# Editing a minibinder against a MarR-type protein

The target was an HTH marR-type domain-containing protein from Bacilli.

Target sequence: MSLYEQVKRINEAEYTINRLVFKHYKQYLNSGITTQQAVLLDIVYLLKRITVGEIAIEMNISSSAVSQLIAKLEKKQYIKREVNPQNRREVFITLDDKGMEYFKKQDYVEQQVADKIYSKLSSIEIDELERIVNKLREIAMKEL

Starting binder: PLAFSPRANLVAYKAAKDIKEILRKGSPDAERQLEEVSRAVRTGARLNSPGGLPGQERMVRDRLKE

The predicted pose of the binder on its target:
């Protein structure tokens, strides 16, 4: 069998596992927010304290479009605005209670996947998986 | 290989759901909605890529803030 066909089978197995995880944990991962809102939340989560202008740069959309996304997420208590007490014109966007819960649910699912799926591999198999994936990443960074 | 966290795959999952719903509804601005999803997916991919390090950009901004 060709290398291409074997890689295709590996990809198909990955898709299957991913679909099973999202199906099984749908109640934890289904939040009713849009793709744009999810990406905005990821930005706030990764950068912690960030301005509307900085979010607009990261998302490559207008500040007006970011403000509309923020308003909807703020209304649902995913994020909140905090005024910089040393510069009243500077407003930071941070996670609110629903935003923290949203990421806690993702952390829970990640823990479950480790406990139910990865735990069934031997330590040798896990070590080899980590080594191989890191090797592929290094090759991709050099060749692409 | 499953090197990805659920967080890294969540944007793609939500995008698939949003695209399906946009096409099902057939709204007059469906094309604009699909472009918005596409742009968001590209942003999400960059944020979760090892080469795309938002923390490094923030760290540089913090050091240049005066």
């Amino acid at each position: 069998m060709s290398l291409y066909e074997q890689v295709k089978r590996i990809n198909e197995a990955e898709y299957t596992i991913n679909r099973l995880v999202f199906k099984h944990y749908k109640q934890y991962l289904n939040s009713g927010i849009t793709t744009q809102q999810a990406v905005l939340l990821d930005i706030v989560y990764l950068l912690k304290r960030i301005t509307v202008g900085e979010i607009a740069i990261e998302m490559n959309i207008s500040s007006s479009a970011v403000s509309q996304l923020i308003a909807k997420l703020e209304k649902k208590q995913y994020i909140k605005r905090e005024v910089n007490p040393q510069n009243r014109r500077e407003v930071f966007i941070t996670l609110d209670d629903k935003g923290m819960e949203y990421f806690k649910k993702q952390d829970y699912v990640e823990q479950q996947v480790a406990d139910k799926i990865y735990s069934k591999l031997s330590s040798i198999e896990i070590d080899e998986l980590e080594r191989i994936v890191n090797k592929l990443r290094e090759i991709a960074m050099k060749e692409l | 290989p499953l090197a990805f966290s659920p967080r890294a795959n969540l944007v793609a999952y939500k995008a698939a759901k949003d695209i399906k719903e946009i096409l099902r509804k057939g709204s007059p601005d469906a094309e604009r909605q699909l472009e918005e999803v596409s742009r968001a997916v590209r942003t999400g991919a960059r944020l979760n890529s090892p080469g795309g390090l938002p923390g490094q950009e923030r760290m540089v901004r913090d050091r240049l803030k005066e």

All structures and outcomes here were predicted by computation, and none was measured.

## The binder's periphery and helix 2

The first design made A3L in the binder's N-terminal loop, where Ala3 had no lasting contact with the target. It ranked level with the start and was set aside. Leucine found no steady partner either.

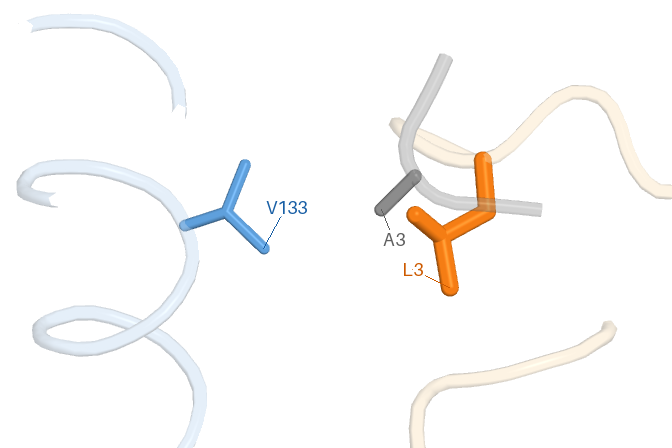
A3L near target Val133, with the old side chain gray, the new one orange and target residues blue. Only one of the repeated predictions is pictured each time, with dashes for its possible hydrogen bonds; some don't hold up in repeat predictions, and the text doesn't count them.

M59L and R61E changed helix 3 residues that had no stable hold on the target. The ranking hardly moved, and the start remained the best design so far. Neither replacement engaged the target.

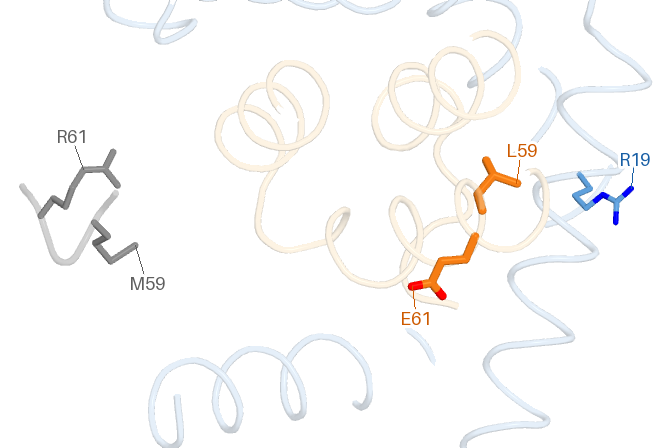
M59L and R61E near target Arg19, with the old binder superposed on the new pose.

Next came A40K and P54F. Ala40, in helix 2, lay against target Thr35 and Gln36, while Pro54, in helix 3, had no regular partner. This design ranked far lower and could not be placed reliably on the target. Lysine may have overfilled alanine's space, though the edits were not separated.

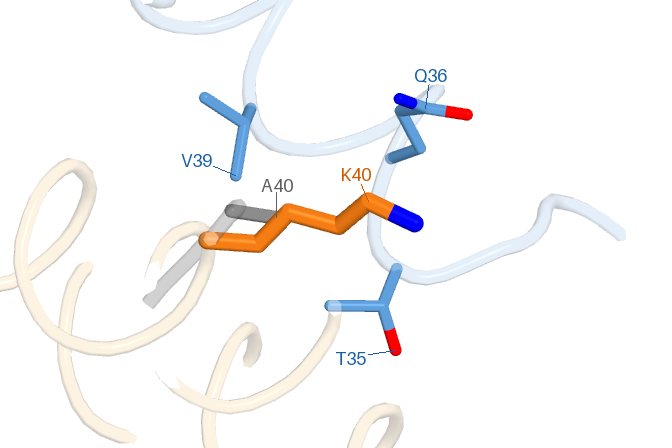
A40K with target Thr35, Gln36 and Val39.

L2Y replaced a loop leucine that grazed target Glu14, and P54K revisited the unengaged proline. The pair ranked about the same and was dropped. Neither new residue made lasting contact, so position 54 could apparently do without proline.

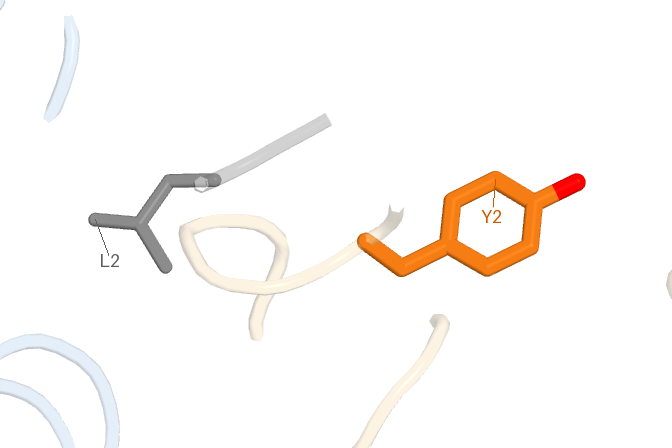
L2Y, with the old binder superposed and no target residue close enough to draw.

A40N returned to the alanine against target Thr35 and Gln36, alongside R58F at a helix 3 position then without steady contacts. The design fell far lower. Asn40 kept only Gln36, Phe58 found nothing, and binder Arg39 lost its hydrogen bond to the target's Asn60 backbone. Both enlargements of Ala40 had now fared badly, suggesting tight space, although neither was tested alone.

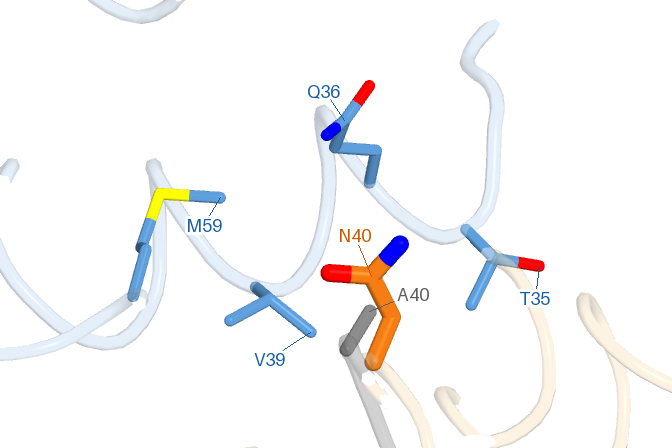
A40N among target Thr35, Gln36, Val39 and Met59.

## The start of helix 1 and the end of helix 2

P6A changed a helix 1 proline resting on target Val109 and Glu110. It ranked higher and became the best design so far. Ala6 met Gln106 and Glu110 and hydrogen-bonded to the latter through its backbone, while binder Phe4 settled against target Asn18, Val21 and Phe22. Freeing the backbone NH that proline lacks, together with this new packing, probably outweighed the hydrogen bonds lost from binder Lys17 and Arg39.

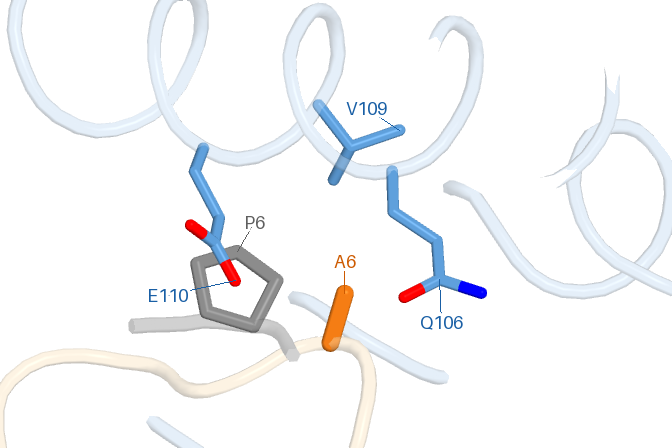
P6A beside target Gln106, Val109 and Glu110.

With Ala6 retained, P1M altered the terminal proline, which brushed target Glu14. The result ranked lower. The backbones of Met1 and Leu2 hydrogen-bonded to Glu14, but binder Phe4 left target Asn18 and binder Arg58 left target Tyr15. Those losses may have mattered more than the new bonds.

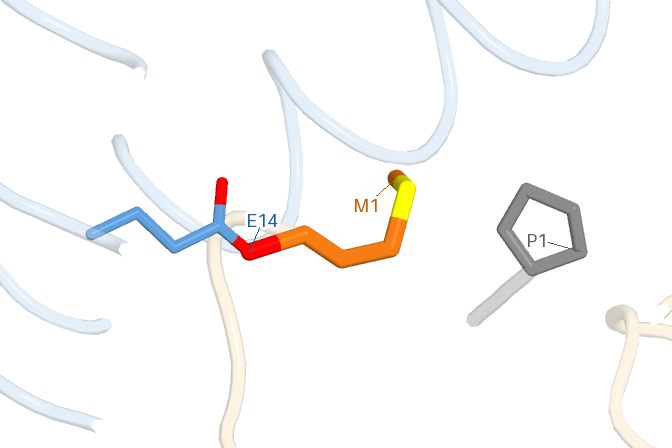
P1M near target Glu14, with the old binder superposed.

In helix 2, N48L replaced an asparagine hydrogen-bonded to target Asp42. This too ranked lower. Leu48 only skimmed target Leu46, and binder Arg7 lost contact with Asp42. Leucine's side chain cannot donate a hydrogen bond, which likely left the carboxylate less well satisfied.

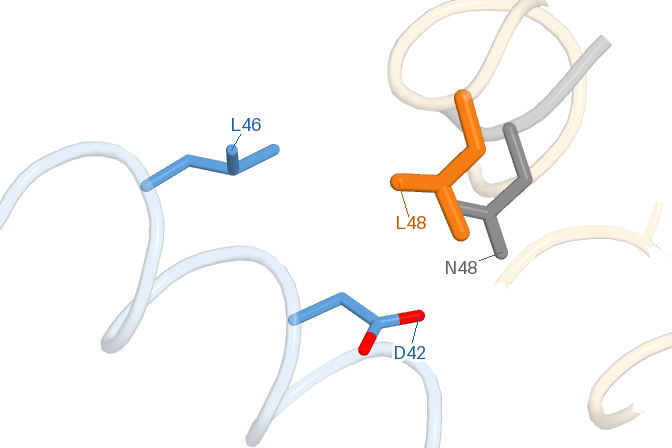
N48L with target Asp42 and Leu46.

## Helix 1 and the loop before it

R7P and L10F were made together. Arg7 lay along target Asp42, Leu46 and Phe103, and Leu10 nestled among target Phe22, Leu29, Tyr102 and Gln106. The design ranked far lower. The binder shifted, Pro7 made only glancing contacts, Phe10 lost Tyr102, and Phe4 lost much of its packing. Proline's short reach or phenylalanine's bulk could have been responsible.

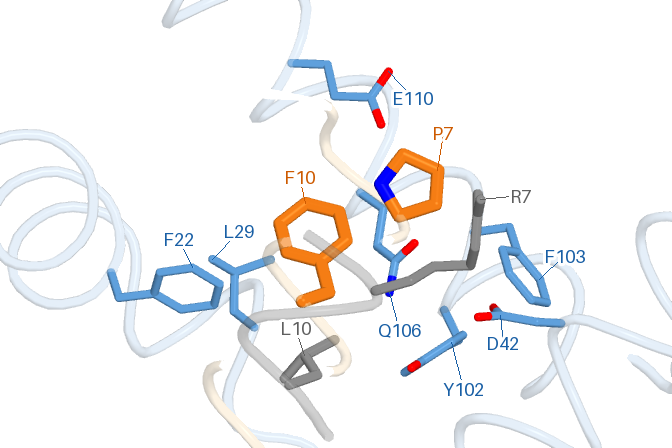
R7P and L10F with target Phe22, Leu29, Asp42, Tyr102, Phe103 and Gln106.

F4L shrank the loop residue covering target Asn18, Val21, Phe22, Val109 and Val113, while A15K lengthened a helix 1 residue whose backbone bonded to target Thr35. Again the ranking was far lower. Lys15 kept that bond, but the binder moved, and Leu4 left the patch for target Tyr118. The aromatic ring may have been an anchor, though lysine's bulk could also have contributed.

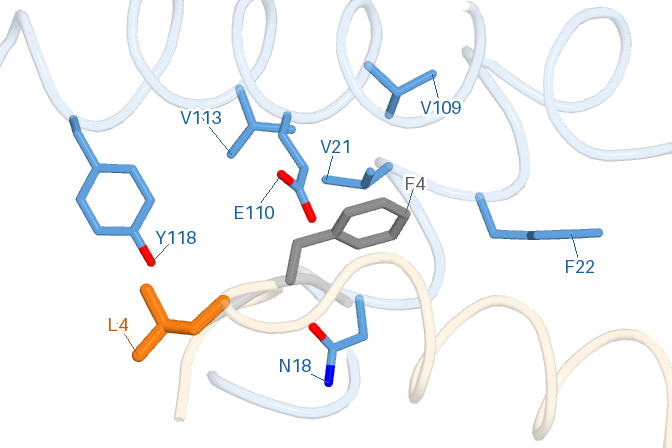
F4L with target Asn18, Val21, Phe22, Val109, Val113 and Tyr118.

A3L returned, paired with K14Y. Ala3 now grazed target Tyr118, and Lys14 lay against target Ile33 and Thr35, hydrogen-bonding to Ser31 and the Ile33 backbone. The pair ranked higher, and both edits were carried forward. Leu3 leaned on Tyr118, while Tyr14 bonded to the Ser31 backbone and added Ala38 to its packing. Tyrosine plausibly suited this partly polar, partly greasy site. A3L alone had changed little, but that preceded P6A, so the credit could not be divided.

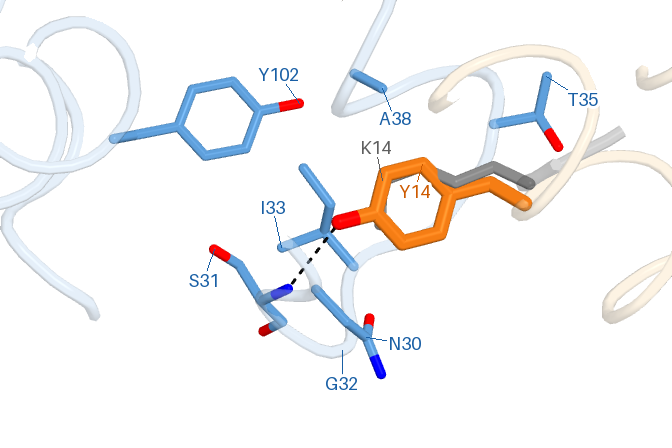
K14Y among target Asn30, Ser31, Ile33, Thr35 and Ala38.

R7L and L10Q replaced the arginine against target Asp42 and Phe103 and the leucine among target Phe22, Leu29, Tyr102 and Gln106. The combination ranked far lower. Leu7 kept its neighbours and added Leu46, while Gln10 bonded to the Leu29 backbone but lost Tyr102. Binder Asn48 also lost its bond to Asp42. Removing a positive charge beside an acid, or putting an amide in a greasy pocket, could explain the drop.

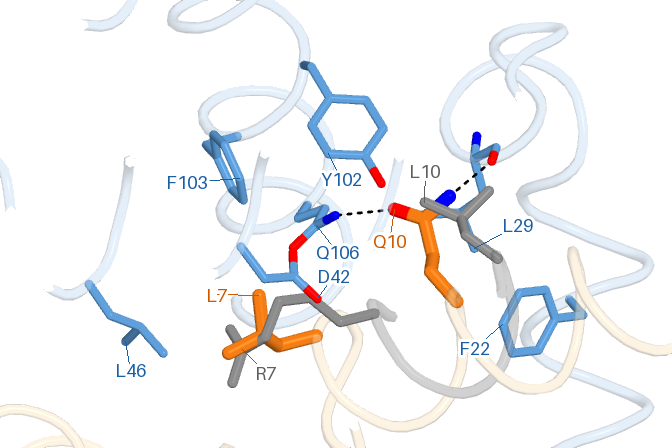
R7L and L10Q with target Phe22, Leu29, Asp42, Leu46, Tyr102 and Phe103.

## The chain ends and the surface around target Asp42

P1M was tried again, with Pro1 now lacking any steady contact. The ranking was essentially unchanged, and proline stayed. Met1 merely brushed target Glu14, and the earlier losses did not recur, suggesting that this edit's cost depended on its surroundings.

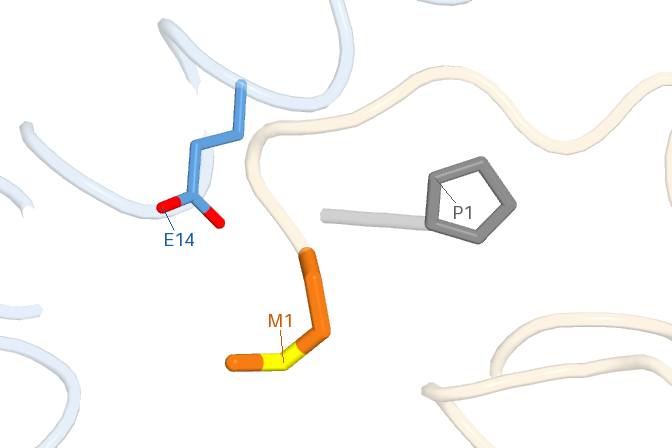
The repeated P1M near target Glu14, with the old binder superposed.

L2R changed a loop leucine now touching target Leu129, and R63F changed a helix 3 arginine close to target Arg19. This design ranked higher and became the best design so far. Arg2 formed a salt bridge with target Glu110, Phe63 lay against target Arg19 and Phe22, and Pro1 gained contacts, though binder Asp62 lost its bridge to Arg19. Adding an attraction and removing a repulsion may both have helped.

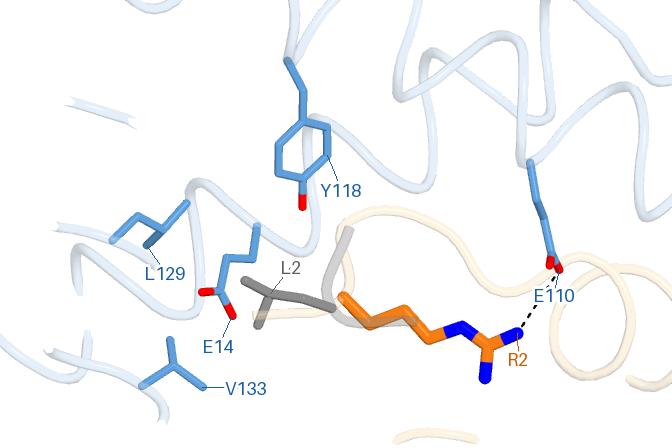
L2R with target Glu14, Glu110, Tyr118, Leu129 and Val133.

N48L again removed the asparagine bonded to target Asp42, while F63H replaced the ring against target Arg19 and Phe22. Together they ranked lower. Leu48 made only faint contacts, and His63 kept Phe22 but lost Arg19. Since N48L had been costly alone, histidine's share was uncertain.

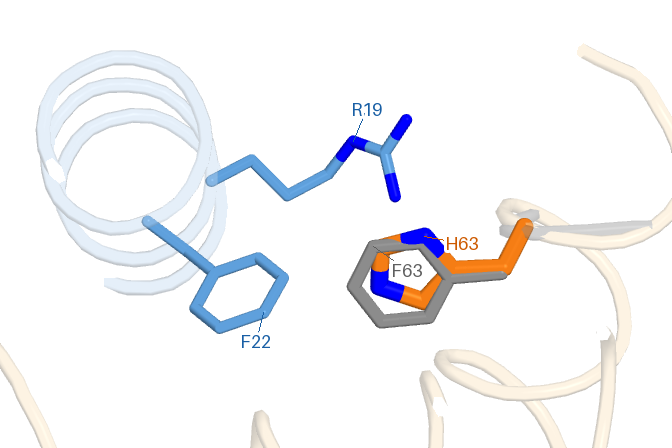
F63H beside target Arg19 and Phe22.

R7H changed only the helix 1 arginine spanning target Asp42, Leu46 and Phe103. It ranked far lower, with no dependable placement on the target. Histidine is shorter and mostly neutral, so this site probably needed arginine's reach, its charge or both, consistent with the proline and leucine designs.

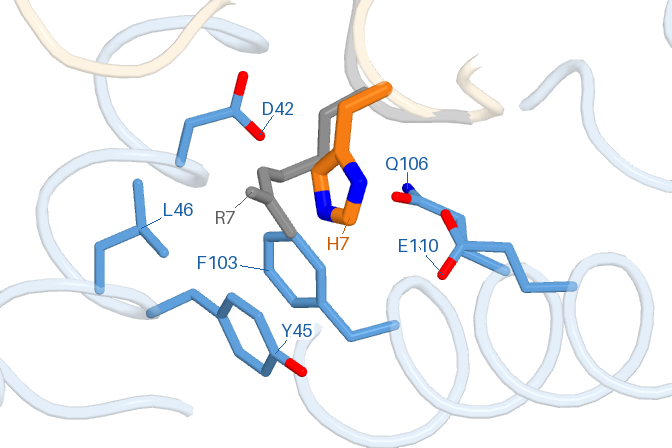
R7H superposed on the earlier pose, with target Asp42, Tyr45, Leu46 and Phe103.

## What this target wants

The best design overall carried L2R, A3L, P6A, K14Y and R63F. It ranked far higher than the start, with a confidently predicted interface.

Final binder: PRLFSARANLVAYYAAKDIKEILRKGSPDAERQLEEVSRAVRTGARLNSPGGLPGQERMVRDFLKE

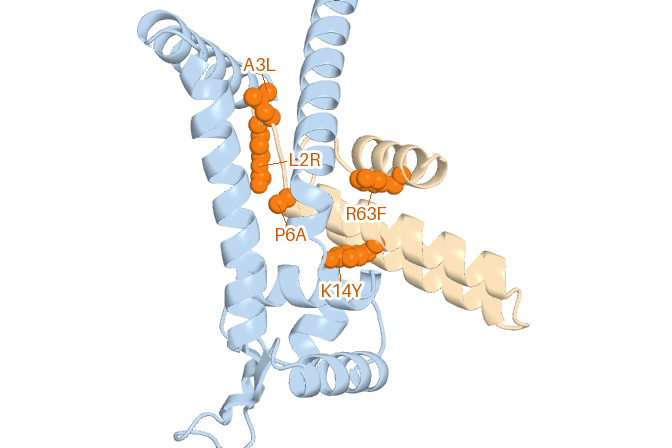
The final complex, target pale blue and binder pale orange, with changed side chains as orange spheres.

Single edits gave the clearest guidance. The predictions favored alanine over proline at binder position 6, offering a backbone NH to target Glu110. Around target Asp42, they favored long, positive Arg7 and hydrogen-bonding Asn48.

Paired edits pointed, less firmly, to aromatic Phe4 over target Val21 and Phe22, aliphatic Leu10 by target Leu29 and Tyr102, and small Ala40 against target Thr35 and Gln36. They also supported Tyr14 by target Ser31 and Ile33, Leu3 on target Tyr118, Arg2 facing target Glu110, and Phe63 against target Arg19. The binder's Asp18 and Arg46 made polar contacts with target Thr35 and Glu58, respectively, but were never varied.

On these predictions, the things to avoid were shortening or neutralizing Arg7, making Asn48 greasy, enlarging Ala40, disturbing Phe4 or Leu10, and facing target Arg19 with another positive charge.